Researcher: The target is a bacterial integron gene cassette protein.

Target sequence: MRNLYTKSLEADIRQACNAAGASEPERNRDGILETTLADGETTVVIVPDEALRLVFKQDGKVTGTAALTGHMASPVMIALLLENANI

Starting nanobody: QVQLVESGGGLVQAGGSLRLACIASGRTSSIRIMAWFRQAPGKEREFVAAIVRSNDKTYYGESVKGRFTISRDNAKNTVYLQMNRLKPEDTAVYFCAAIVNTGDSDYPNGLEIFWGQGTQVTVSS

Modeller: All structures and binding effects here are computed predictions, with no experimental measurements behind them.

Researcher: Numbering sequentially along each chain, what does S105G do in the binder's CDR3?

Modeller: The mutant is level by the score, so the starting nanobody remains the working design. Neither serine nor glycine makes lasting contact with the target.

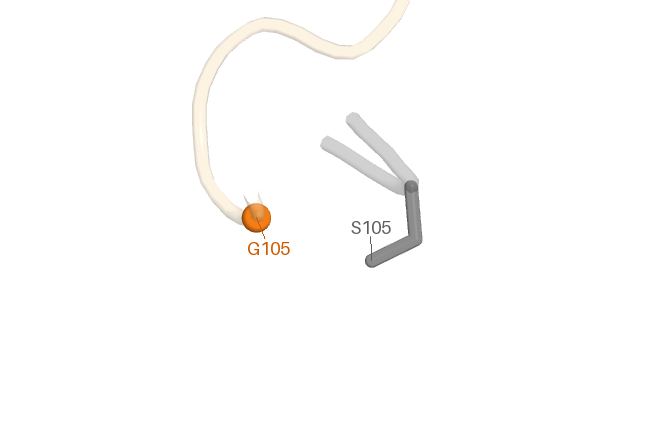
S105G, with the old side chain gray and the new residue orange; target residues, blue elsewhere, are too distant to appear. Dashes in these pictures mark polar contacts in a single prediction; only those that persist from model to model count as bonds in the text.

Researcher: What about R32A/I33E in CDR1?

Modeller: It is far inferior by the score and is dropped. Originally R32 rests on target I87, and I33 on target L80 and N84, but the mutant cannot be placed reliably. A charge beside leucine may be costly, though neither replacement can be blamed individually.

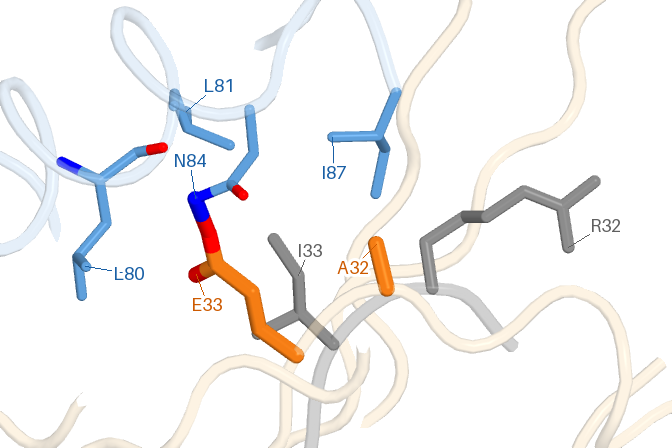
R32A/I33E, with target L80, L81, N84 and I87.

Researcher: And Y107F in CDR3?

Modeller: The score is essentially unchanged, and tyrosine stays. Tyrosine touches target strand residue V62, while phenylalanine also reaches T63 and G64. The hydroxyl appears dispensable, and the wider contact brings no evident benefit.

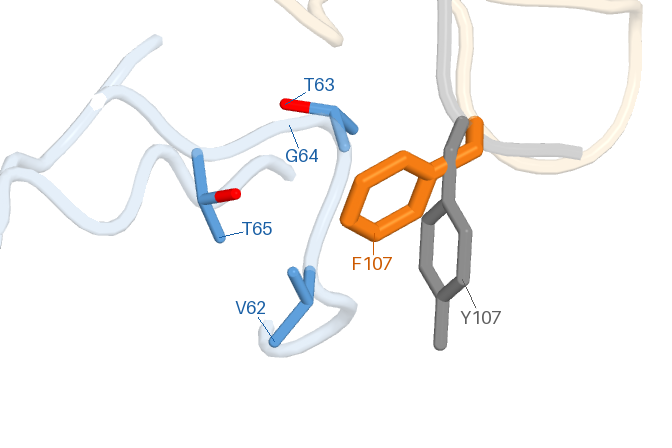
Y107F, with target V62, T63, G64 and T65.

Researcher: How does N101F, also in CDR3, fare?

Modeller: It ties by the score and is not kept. Asparagine only grazes target I87, and the larger ring finds no stable partner. Binder I99 also loses contact with target M77, without apparent cost.

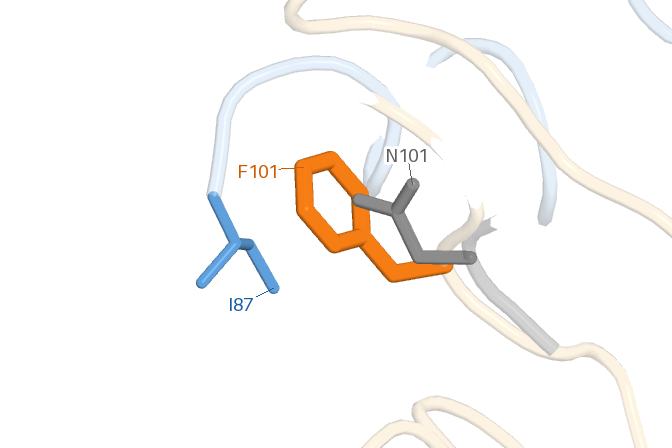
N101F, with target I87.

Researcher: What happens with I113P, near the end of CDR3?

Modeller: By the score it is superior, and it becomes the working design. Proline keeps isoleucine's contact with target M72, while binder I99 gains M72 and binder Y107 gains target T65. Binder N109 shifts its backbone pairing from target T63 to T65 and stops packing against T63. Proline restricts the backbone, so it may settle the loop more favorably along the target strand.

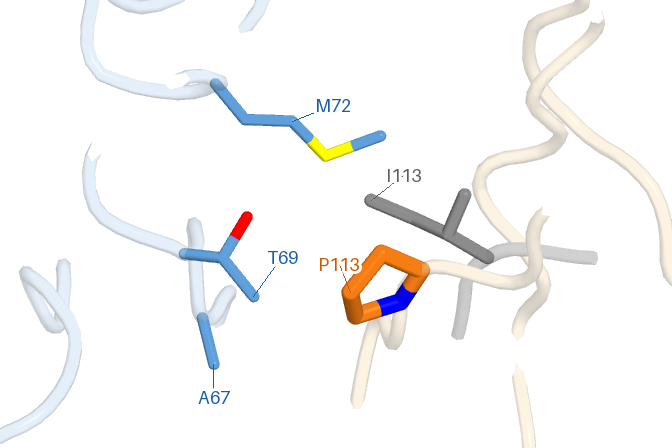
I113P, with target A67, T69 and M72.

Researcher: What does R32S do in CDR1?

Modeller: This mutant is inferior by the score, so arginine stays. Both residues lie against target I87, and the contacts do not explain the difference.

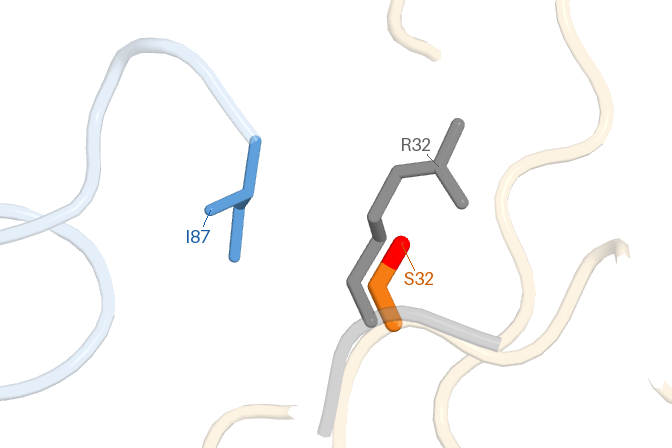
R32S, with target I87.

Researcher: And Y107V in CDR3?

Modeller: It scores about the same and is set aside. Tyrosine sits against target V62 and T65, whereas valine merely brushes G64 and T65. Together with the phenylalanine result, this suggests the ring's packing contributes little.

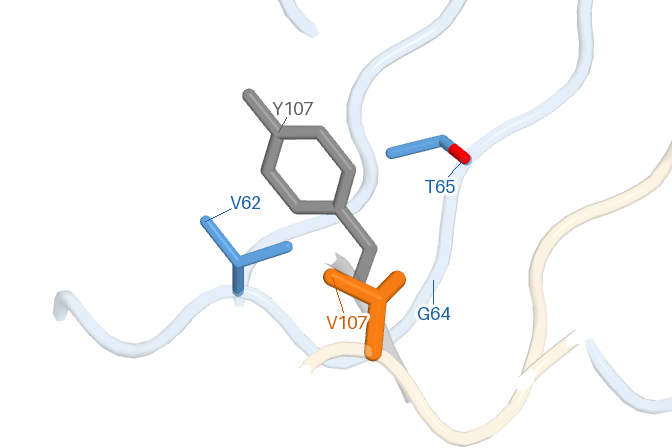
Y107V, with target V62, G64 and T65.

Researcher: How about I33Y in CDR1?

Modeller: It is inferior by the score and is not adopted. Isoleucine contacts target L80 and I87 in the working design. Tyrosine contacts L80, L81 and N84 and hydrogen-bonds to the N84 backbone. However, binder Y107 loses target T65, and binder N109 loses its hydrogen bond to the target T63 backbone. The bulky ring may gain local contacts at the expense of CDR3's fit.

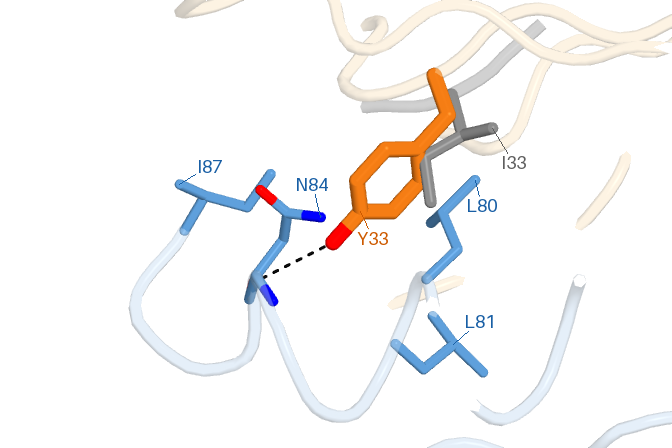
I33Y, with target L80, L81, N84 and I87.

Researcher: What comes of E112S in CDR3?

Modeller: The score hardly moves, and glutamate remains. It only skims target A67, and serine has no persistent contact, so there seems little to lose in this pose.

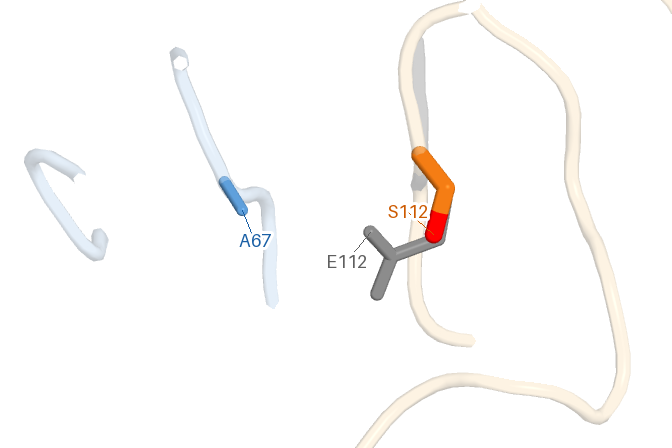
E112S, with target A67.

Researcher: What about I33R/N109D, spanning CDR1 and CDR3?

Modeller: By the score the pair is far inferior, and it is discarded. Beforehand, I33 touches target L80 and I87, while N109 hydrogen-bonds to the target backbone at T63 and T65. Afterwards, no trustworthy binding arrangement emerges. Both pairs that put a charge at binder position 33 fare this way, which suggests its nonpolar surroundings resist charge, although neither isolates the effect.

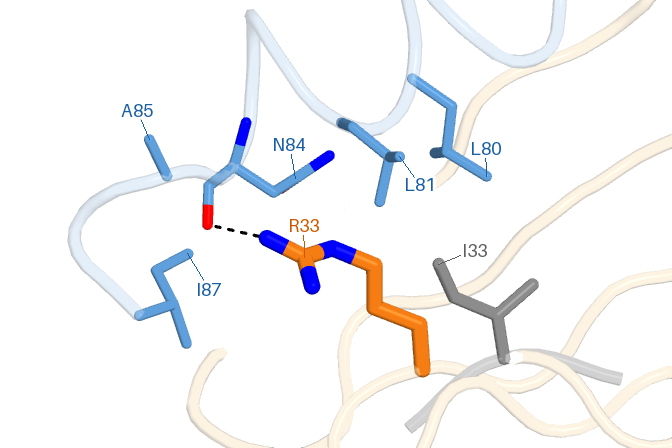
I33R, with target L80, L81, N84, A85 and I87.

Researcher: And Y59L in CDR2?

Modeller: Leucine is inferior by the score, so tyrosine stays. Both lean on target helix residues V76 and L80, but only tyrosine hydrogen-bonds to target E83 and N84. Losing those bonds probably matters. Binder Y107 also parts from target T65, and binder N109 loses its bond to the target T63 backbone.

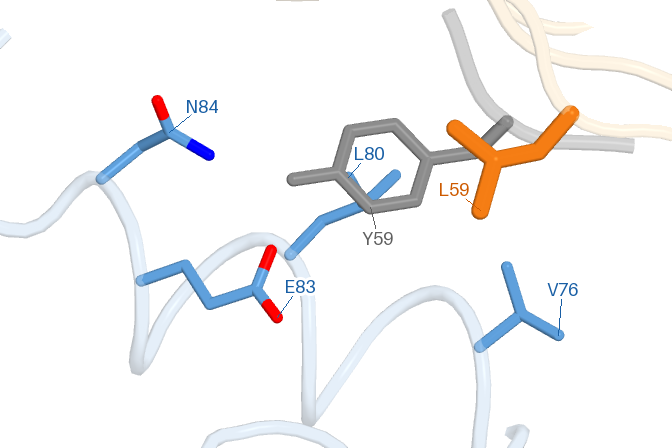
Y59L, with target V76, L80, E83 and N84.

Researcher: What does N109F do in CDR3?

Modeller: It is superior by the score and joins I113P in the working design. Asparagine's hydrogen bond to the target T63 backbone goes, but the backbone pairing with T65 survives. The ring lies against target F56, T63, G64, T65, A85 and N86. Binder Y107 also gains target G64, and binder P113 gains target A67. Filling the space between the target's strands and terminal loop with a hydrophobic ring plausibly outweighs the lost bond.

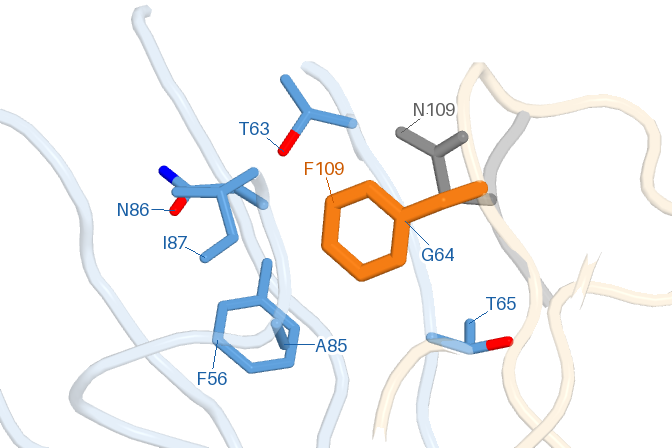
N109F, with target F56, T63, G64, T65, A85, N86 and I87.

Researcher: How does S54N/Y59L in CDR2 compare?

Modeller: It comes out inferior by the score, and neither replacement is kept. Serine and asparagine alike hardly reach target I87. Leucine again retains target V76 and L80 but forfeits the bonds to E83 and N84. Given its earlier result alone, Y59L is the likelier cause.

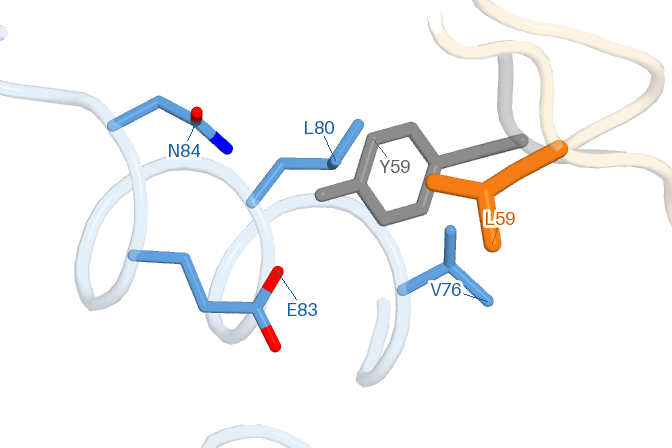
Y59L, with target V76, L80, E83 and N84.

Researcher: What about I33V in CDR1?

Modeller: The two are comparable by the score, leaving the working design unchanged. Valine preserves isoleucine's contact with target L80, so a smaller branched hydrophobic residue seems sufficient.

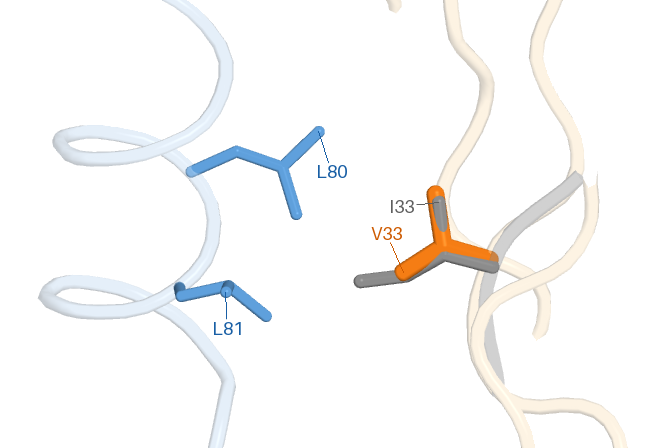
I33V, with target L80 and L81.

Researcher: And I33V/P108R, which adds a CDR3 replacement?

Modeller: This mutant is superior by the score, and both replacements carry forward. V33 still touches target L80. R108 keeps proline's contact with target T63, adds a backbone-to-backbone hydrogen bond there, and also bonds to target N86. Since I33V alone is neutral, P108R probably supplies the gain. Unlike proline, arginine has a backbone NH available for strand pairing, as well as a long polar side chain.

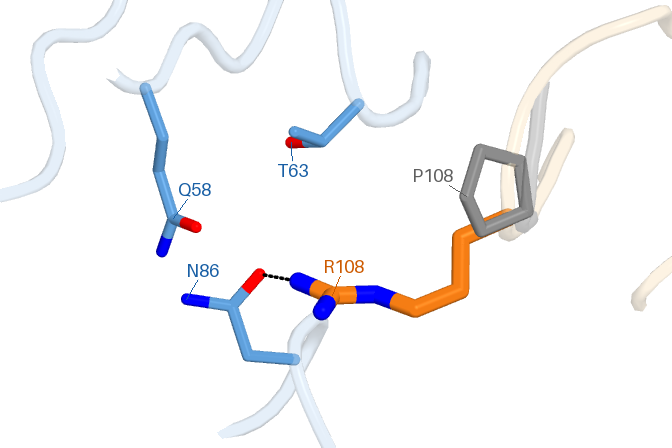
P108R, with target Q58, T63 and N86.

Researcher: What happens with Y59I in CDR2?

Modeller: By the score it is inferior, and tyrosine is retained. Like leucine, isoleucine covers target V76 and L80 but cannot reproduce the hydrogen bonds to E83 and N84. Binder N55 loses its bond to target N84 too. Hydrophobic contact alone appears insufficient here.

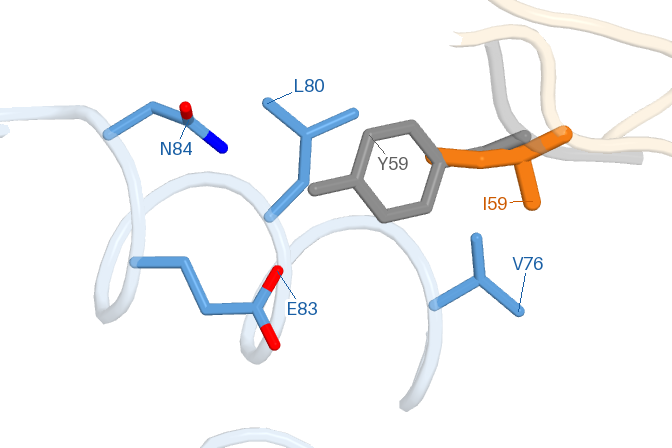
Y59I, with target V76, L80, E83 and N84.

Researcher: How does I99L in CDR3 fare?

Modeller: Leucine is superior by the score and enters the working design. Isoleucine touches target M72 and M77, while leucine reaches L68 and L81 as well. Binder V52 and F109 also gain target I87, and binder R108 settles against target N86. The isomers are the same size, so branching farther from the backbone probably suits this hydrophobic patch.

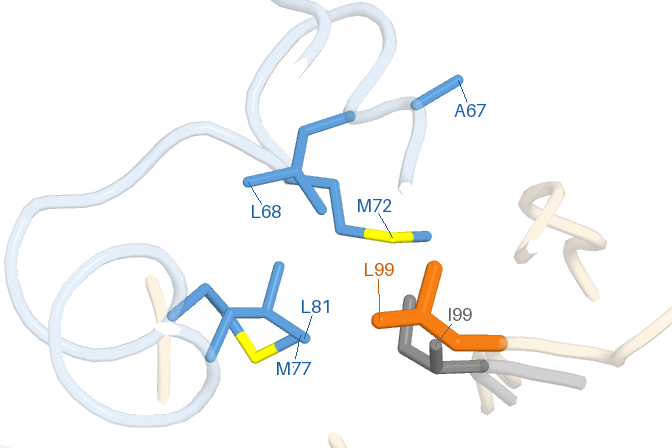
I99L, with target A67, L68, M72, M77 and L81.

Researcher: And G110V in CDR3?

Modeller: It is level by the score, so glycine stays. Either residue makes only glancing contact with target T65. Binder R108 gains a hydrogen bond to target Q58 while binder Y107 loses target T65, with no clear net effect.

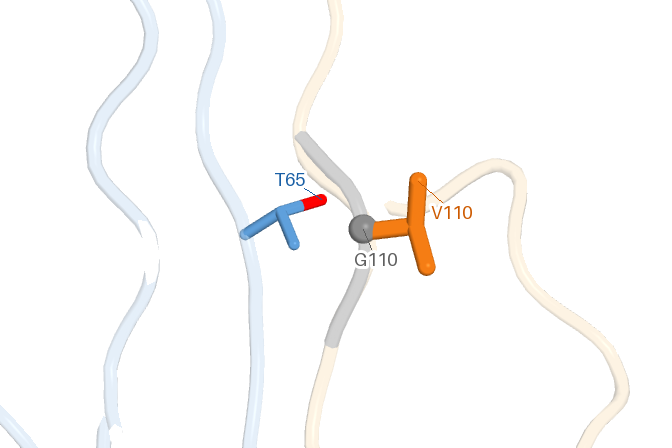
G110V, with target T65.

Researcher: Which design is best overall?

Modeller: The one carrying I33V/I99L/P108R/N109F/I113P. It is far superior to the start by the score, and its interface is predicted with confidence.

Final sequence: QVQLVESGGGLVQAGGSLRLACIASGRTSSIRVMAWFRQAPGKEREFVAAIVRSNDKTYYGESVKGRFTISRDNAKNTVYLQMNRLKPEDTAVYFCAALVNTGDSDYRFGLEPFWGQGTQVTVSS

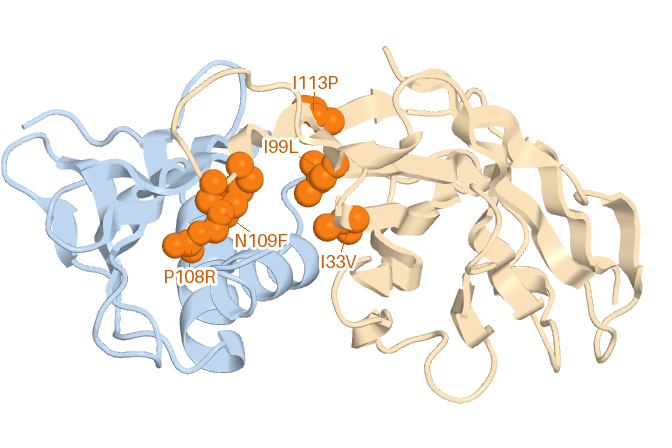
The final complex, with the target pale blue, the binder pale orange and side chains that differ from the start as orange spheres.

Researcher: What does this target want from a binder?

Modeller: The predictions favor a CDR3 that pairs its backbone with target T63, T65 and A67, here through binder R108, F109 and L111. They prefer arginine to proline at 108, an aromatic ring at 109 against target F56, proline at 113 beside target M72, and leucine at 99 among target L68, M72, M77 and L81.

On the target helix, they favor tyrosine at binder 59, combining packing with hydrogen bonds to E83 and N84, and a compact hydrophobic residue at binder 33 against L80. Arginine is preferred to serine at binder 32. Framework F37, R45, F47 and W115 cover target H71, M72, V76 and M77, though no mutant tests them.

For predicted binding, avoid leucine or isoleucine at binder 59, and a bulky ring or, less certainly, a charge at 33. The replacements tried at binder 101, 105, 107, 110 and 112 make little difference, although E112 forms a salt bridge with target R53 in the final model.